# Reading a nanobody interface, mutant by mutant

The nanobody studied here covers a mostly helical surface where hydrophobic side chains lie among charged ones. That surface belongs to the target, a PIN domain-containing protein from a Poribacteria bacterium.

Target sequence: MYLDTCCLNRLFDDQTQVRIRQETEAVKIILARFFTTQWKWVISTVLVNEVRKTPNKTLRAEMEILLDLADQNITVGAIETARAAHLESLGFKWLDALHIACAESGEADILLTTDDRMLRRAKRSYLQLRVRVENPYVWFQEVSEHEHTSFVRG

Starting nanobody: QVQLQESGGGLVQAGGSLRVSCAASGRTLSGYNIAWFRQAPGKEREFLAAMIGKRITLYGDSVRGRFTISRDYAKNSVDLQLDGLRPEDTAVYYCAAEEILLFLRSGEGEYYWGQGTQVTVSS

Backbone model:
Amino acid sequence: MYLDTCCLNRLFDDQTQVRIRQETEAVKIILARFFTTQWKWVISTVLVNEVRKTPNKTLRAEMEILLDLADQNITVGAIETARAAHLESLGFKWLDALHIACAESGEADILLTTDDRMLRRAKRSYLQLRVRVENPYVWFQEVSEHEHTSFVRG
Amino acid sequence: QVQLQESGGGLVQAGGSLRVSCAASGRTLSGYNIAWFRQAPGKEREFLAAMIGKRITLYGDSVRGRFTISRDYAKNSVDLQLDGLRPEDTAVYYCAAEEILLFLRSGEGEYYWGQGTQVTVSS
């Protein structure tokens, strides 16, 4: 599982909007599940570099500490760069294409983002992607429904 | 390896509350990620909560909304407030530092857990 920068930034965003609160709660539950399940957390040097450019020193430090807990850190190389160039030709922004390429190289089943433009582009090009791209709240609601259906609570 | 000491366990009635504390002697915990776990006899160790940095709090599904993790800078501790306790919360409660958090997620190597603190919830 790969979470992009805007997805992780929900932990620090203003919580006055209902959508942001819902997405933040989903992200917190997902992060906690890395300790209770076999879910693997994949990050990349793209993500690390974006976090390092965060202007607020306190938020930057908190994010860097959080990223140290990931299971795998994908280094951007020639494979990821070539893949990202192809994805850019399909209409993805360069950094979004790098995130997708790294998530694919890390064999992530899902890339989570709160960026609606990235979500729309991924839906349009889903046959060209090797990773599903979804909103964390939408994805977690789907997971919760399957867990309720497949796991009968006593 | 940071040496941690758990305290604050005891016997409590169902629906009651306890606060358990995780402290290290001679070292500040403010630079460490700290998590709480518990283990009941015959069960696997269960993740309860984590304090990541100064602001990020994460909770396991079974305790979300009932347990609260916090730092106490005056005591140099990371505490877990246990509210709405149930008989199934009966276990030994353990804390773990940043290095052990990465180890426990990977499931690799050996870690020597401390004594923990016993929490017993009666009907």
């Amino acid at each position: 599982m790969y979470l992009d920068t805007c997805c992780l930034n929900r932990l620090f965003d203003d919580q006055t909007q209902v959508r942001i609160r819902q997405e933040t709660e989903a992200v917190k539950i997902i992060l906690a599940r890395f300790f209770t399940t076999q879910w693997k957390w994949v990050i990349s040097t793209v993500l690390v570099n974006e976090v390092r450019k965060t202007p607020n020193k306190t938020l930057r430090a908190e994010m860097e500490i959080l990223l140290d807990l990931a299971d795998q850190n994908i280094t951007v190389g020639a494979i990821e760069t070539a893949r990202a160039a192809h994805l850019e030709s399909l209409g993805f922004k360069w950094l979004d294409a790098l995130h997708i390429a790294c998530a694919e190289s890390g064999e992530a089943d899902i890339l989570l983002t709160t960026d609606d433009r990235m979500l729309r582009r991924a839906k349009r090009s889903y046959l060209q992607l090797r990773v599903r791209v979804e909103n964390p709240y939408v994805w977690f609601q789907e997971v919760s429904e399957h867990e309720h259906t497949s796991f009968v609570r006593g | 390896q940071v040496q941690l000491q758990e305290s604050g366990g005891g016997l409590v009635q169902a629906g009651g509350s306890l606060r358990v504390s995780c402290a290290a002697s001679g070292r500040t915990l403010s630079g460490y990620n700290i998590a709480w776990f518990r283990q009941a006899p015959g069960k696997e160790r269960e993740f309860l909560a984590a304090m990541i940095g100064k602001r990020i709090t994460l909770y396991g599904d079974s305790v979300r909304g009932r347990f609260t993790i916090s730092r106490d800078y005056a005591k140099n501790s990371v505490d877990l407030q246990l509210d709405g306790l149930r008989p199934e919360d009966t276990a030994v409660y353990y804390c773990a530092a940043e290095e052990i958090l990465l180890f426990l997620r990977s499931g690799e190597g050996e870690y020597y857990w401390g004594q923990g603190t016993q929490v017993t919830v009666s009907s």

Every complex here is a computed model, and every binding outcome is a prediction rather than a measurement. Residues are numbered sequentially along each chain, without an antibody numbering scheme. All mutations are in the binder, and each mutant is compared with the baseline, the best design so far.

## 1. Tyrosine in place of Leu58

Leu58 in CDR2 rests against the target's Lys28, Leu31 and Ala32. Is tyrosine here bad news for binding?

Yes, predicted binding suffers badly, and the mutation is dropped. The mutant cannot be placed reliably on the target, perhaps because the ring is too bulky for this site.

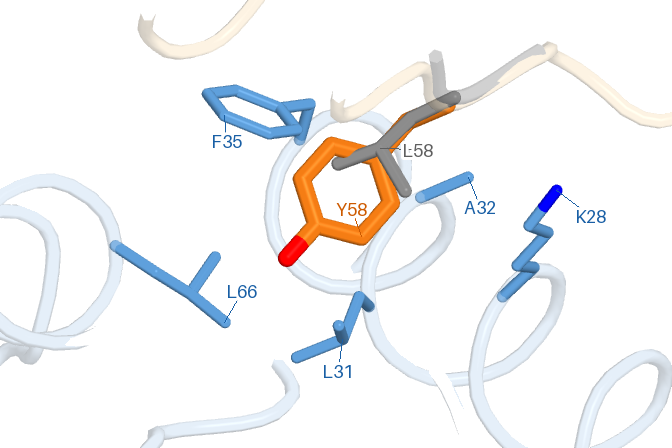
Tyrosine (orange) in place of Leu58 (gray), overlaid on the baseline pose near target Lys28, Leu31 and Ala32 (blue). These views use one predicted model apiece and draw its polar contacts as dashes; only those that persist from model to model count as bonds in the text.

## 2. Leucine in place of Ile52

Ile52 in CDR2 sits against target Leu66 and Leu69. What is the likely effect of leucine?

A loss in binding is predicted, so the baseline stands. Leu52 keeps the contact with Leu69 but loses Leu66. The two side chains are isomers, which suggests that shape matters here.

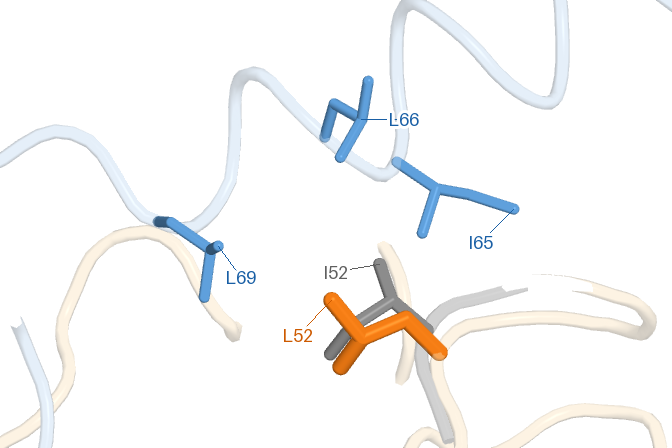
Leucine in place of Ile52, with target Ile65, Leu66 and Leu69.

## 3. Leucine in place of Arg55, alanine in place of Ile56

In CDR2, Arg55 lies against target Phe12 and Glu62, its backbone hydrogen-bonding to the latter, while Ile56 meets target Phe12 and Leu66. Should we expect these mutations to leave binding intact, or change it?

Change it, much for the worse, by prediction, and neither is kept. No dependable pose emerges. Lost packing around Phe12 is plausible, but neither mutation can be blamed alone.

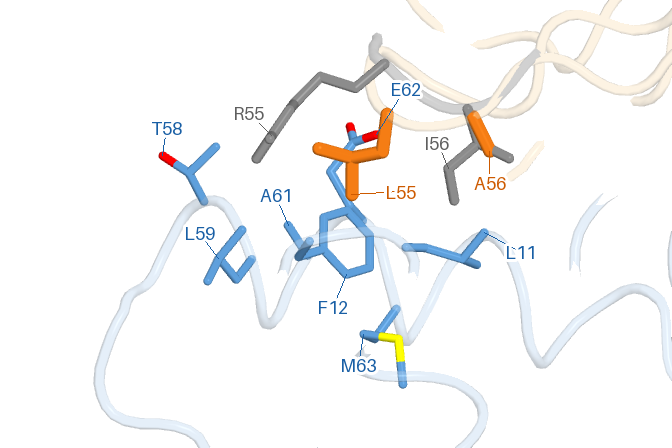
Leucine and alanine in place of Arg55 and Ile56, overlaid on the baseline pose near target Phe12 and Glu62.

## 4. Isoleucine in place of Thr57

Thr57 in CDR2 only grazes target Lys28. Does isoleucine reduce the binder's affinity?

No, predicted affinity seems steady, and the baseline stays. Ile57 is just as peripheral, so its extra hydrophobic surface probably finds little to cover.

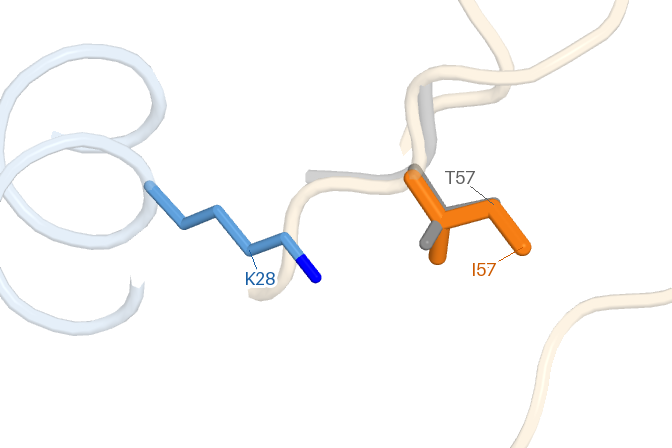
Isoleucine in place of Thr57, with target Lys28.

## 5. Tyrosine in place of Thr57

The same threonine, at the fringe of target Lys28, now becomes aromatic. Is that bad news for binding?

Yes, modeled binding suffers, so threonine remains. Tyr57 also just brushes Lys28, and the contacts do not explain the loss.

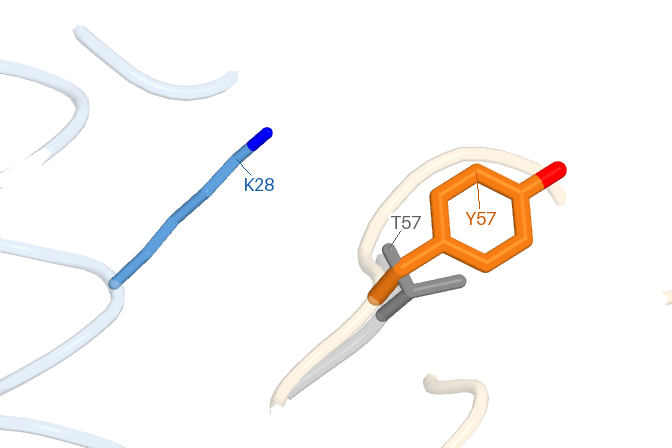
Tyrosine in place of Thr57, with target Lys28.

## 6. Threonine in place of Ile52

What is the likely effect of threonine where Ile52 meets target Leu66 and Leu69?

A large loss is predicted, with no trustworthy pose, and isoleucine stays. Threonine shares its branching but is smaller and polar, probably a poor match for these leucines.

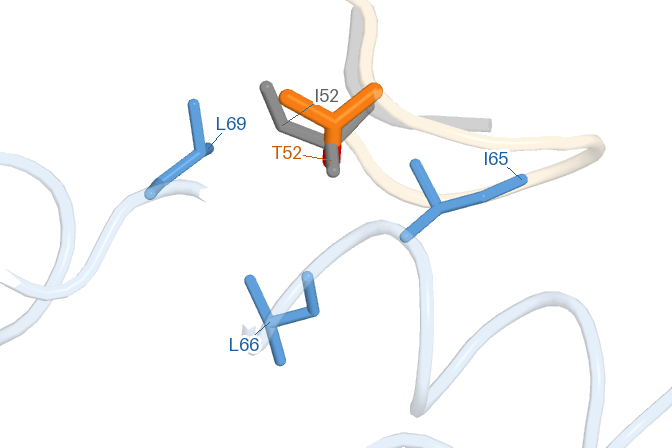
Threonine in place of Ile52, overlaid on the baseline pose near target Ile65, Leu66 and Leu69.

## 7. Threonine in place of Ile56, leucine in place of Tyr59

Ile56 rests on target Phe12 and Leu66, while Tyr59, also in CDR2, skims target Ala32. Should we expect this pair to leave binding intact, or change it?

Leave it about intact, the prediction says, and the baseline holds. Thr56 lightly touches target Leu11, Phe12, Glu62 and Leu66, and Leu59 still skims Ala32. Close packing at position 56 appears dispensable, at least in this pairing.

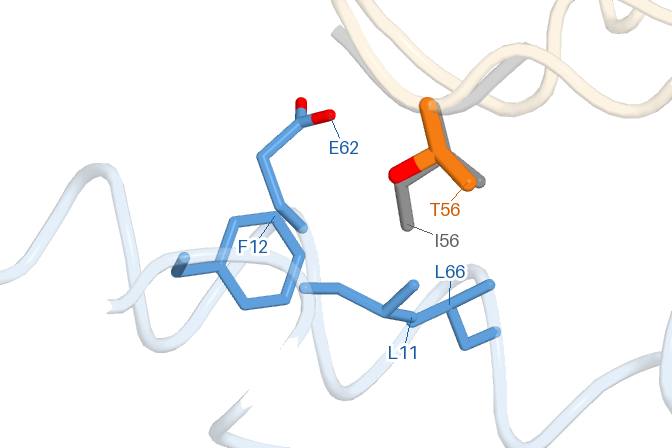
Threonine in place of Ile56, with target Leu11, Phe12, Glu62 and Leu66.

## 8. Tyrosine in place of Arg55, glutamine in place of Leu58

Arg55 engages target Phe12 and Glu62, and Leu58 covers target Lys28, Leu31 and Ala32. Do these mutations reduce affinity?

Yes, predicted affinity falls sharply, and both are discarded. The binder's placement becomes uncertain. A polar amide may suit the Leu58 site poorly, though the tyrosine could also be responsible.

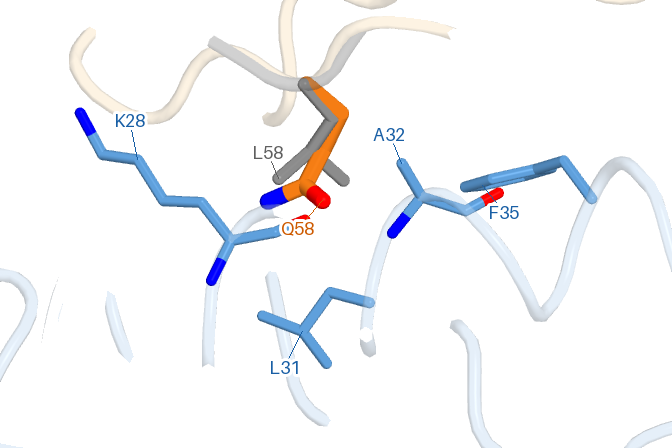
Glutamine in place of Leu58, overlaid on the baseline pose near target Lys28, Leu31, Ala32 and Phe35.

## 9. Serine in place of Asn33

Asn33 in CDR1 makes glancing contact with target Ile65 and Leu69. Is serine bad news for binding?

No, the predicted news is neutral, and the baseline is unchanged. Ser33 grazes only Ile65, and binder Arg55 stops packing against target Glu62. The asparagine probably contributes little.

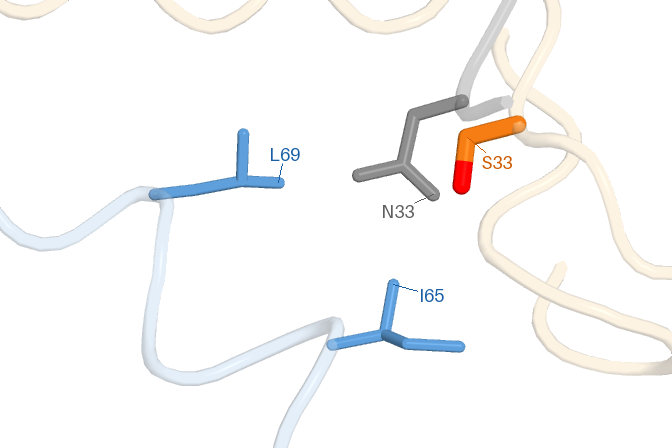
Serine in place of Asn33, with target Ile65 and Leu69.

## 10. Asparagine in place of Gly53

Gly53 in CDR2 scarcely reaches target Glu62 and Ile65. What is the likely effect of asparagine?

No real change is predicted, so glycine stays. Asn53 settles against Ile65, but a polar amide may gain little from a hydrocarbon neighbor.

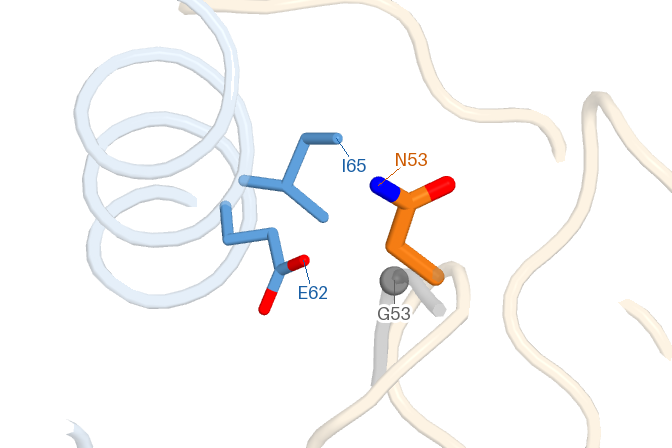
Asparagine in place of Gly53, with target Glu62 and Ile65.

## 11. Leucine in place of Asn33, methionine in place of Arg105

Asn33 brushes target Ile65 and Leu69. Arg105 in CDR3 lies against target Phe34 and Phe35, hydrogen-bonds to the target backbone at Phe34 and Leu69, and forms a salt bridge with target Asp71. Should we expect binding to stay intact, or change?

Expect a large change for the worse, so neither mutation is kept. No reliable pose results. Methionine cannot reproduce arginine's polar bonds, a possible cause, but Leu33 is not tested separately.

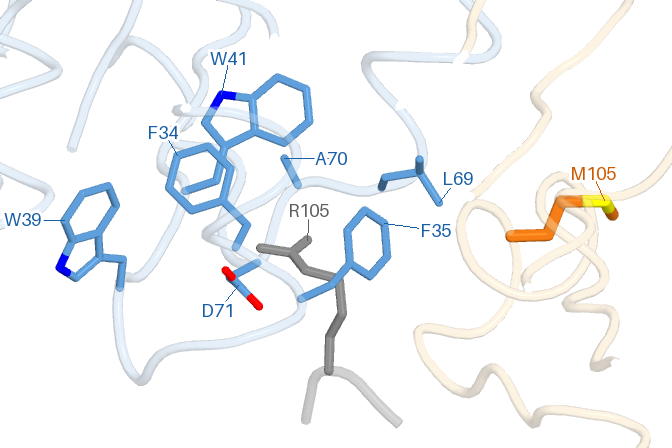
Methionine in place of Arg105, overlaid on the baseline pose near target Phe34, Phe35, Leu69 and Asp71.

## 12. Lysines in place of Arg55 and Arg105

Arg55 contacts target Phe12 and Glu62, while Arg105 engages target Phe34, Phe35, Leu69 and Asp71. Does lysine at both positions reduce affinity?

No, predicted affinity increases, and this mutant becomes the baseline. Lys55 keeps its packing and backbone hydrogen bond with Glu62 but leaves Phe12. Lys105 simply rests on Leu69, without the salt bridge or hydrogen bonds, and binder Ala50 now meets target Phe35. Shorter side chains of the same charge may let the binder settle better, though neither earns the credit alone.

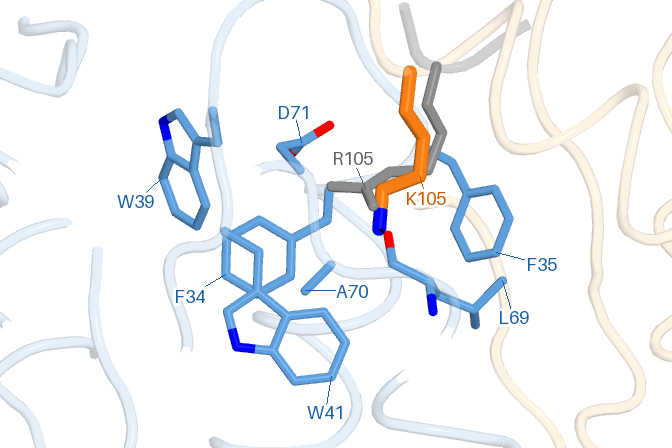
Lysine in place of Arg105, with target Phe34, Phe35, Leu69 and Asp71.

## 13. Methionine in place of Ile56, tyrosine in place of Thr57

Ile56 sits on target Phe12 and Leu66, and Thr57 grazes target Lys28. Is this pair bad news for binding?

Yes, predicted binding suffers greatly, and the pair is dropped. The pose is uncertain. Tyr57 alone hurts the earlier baseline and may hurt here too, while methionine's share is unknown.

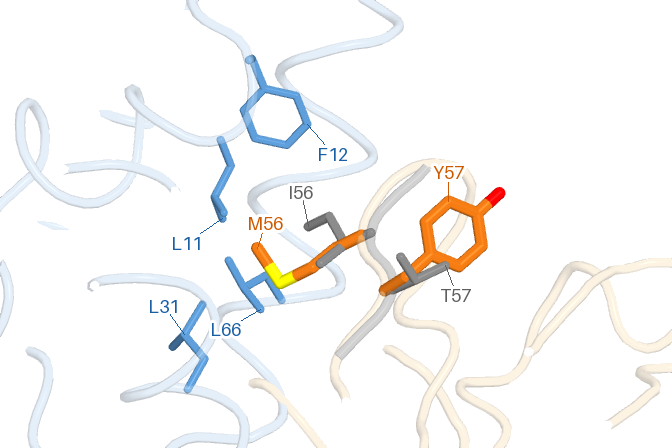
Methionine and tyrosine in place of Ile56 and Thr57, overlaid on the baseline pose near target Phe12 and Leu66.

## 14. Valine in place of Leu58

What is the likely effect of valine where Leu58 covers target Lys28, Leu31 and Ala32?

A loss is predicted, so leucine stays. Val58 holds Lys28 and Ala32 but seems too short to reach Leu31. New contacts from binder Ile52 to target Phe35, and from binder Leu102 to target Glu64 and Ile65, do not compensate.

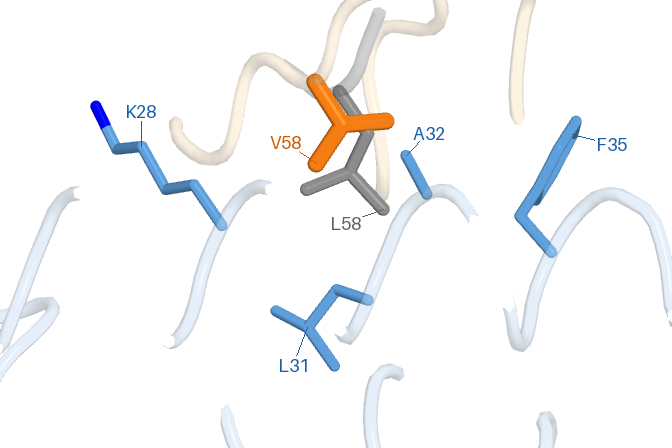
Valine in place of Leu58, with target Lys28, Leu31, Ala32 and Phe35.

## 15. Arginine in place of Glu98

Glu98 in CDR3 lies close to target Asp68, which is also negative. Should we expect arginine to leave binding intact, or change it?

Change it for the better, by prediction, and the mutation is kept. Arg98 only brushes target Leu69 and shows no salt bridge, so the gain probably comes from relieving charge repulsion.

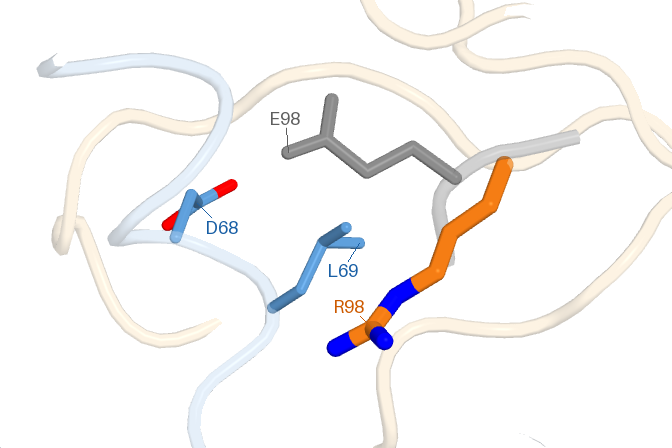
Arginine in place of Glu98, with target Asp68 and Leu69.

## What this target wants from a binder

The best design has lysines in place of Arg55 and Arg105, and arginine in place of Glu98. It is predicted to bind far better than the start, with a confidently modeled interface.

Final nanobody: QVQLQESGGGLVQAGGSLRVSCAASGRTLSGYNIAWFRQAPGKEREFLAAMIGKKITLYGDSVRGRFTISRDYAKNSVDLQLDGLRPEDTAVYYCAAREILLFLKSGEGEYYWGQGTQVTVSS

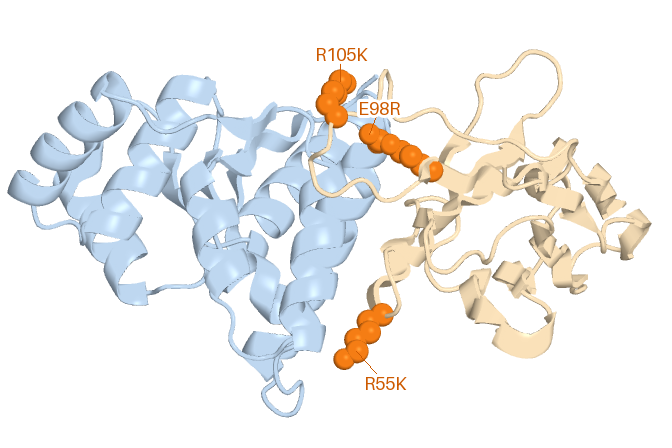
The final complex, with the target pale blue, the binder pale orange and the mutated side chains as orange spheres.

The predictions favor closely fitted aliphatic side chains in CDR2: Ile52 against target Ile65, Leu66 and Leu69, and Leu58 against target Lys28, Leu31 and Ala32. Ile56 covers target Phe12 and Leu66, though threonine is tolerated alongside binder Leu59. The backbones of binder Lys54 and Lys55 hydrogen-bond to target Glu62.

Untested positions also contribute. In the final CDR3, Ile100, Leu102 and Phe103 together cover target Val48, Glu64 and Ile65, while the Leu101 and Leu102 backbones hydrogen-bond to target Asp68. Framework Phe47 meets target Ala32 and Phe35, and framework Asp61 pairs with target Arg33.

For charge, the predictions favor lysines together at binder positions 55 and 105, and arginine over glutamate at 98. They disfavor reshaping Ile52 or making it polar, enlarging or shortening Leu58, and putting tyrosine at position 57.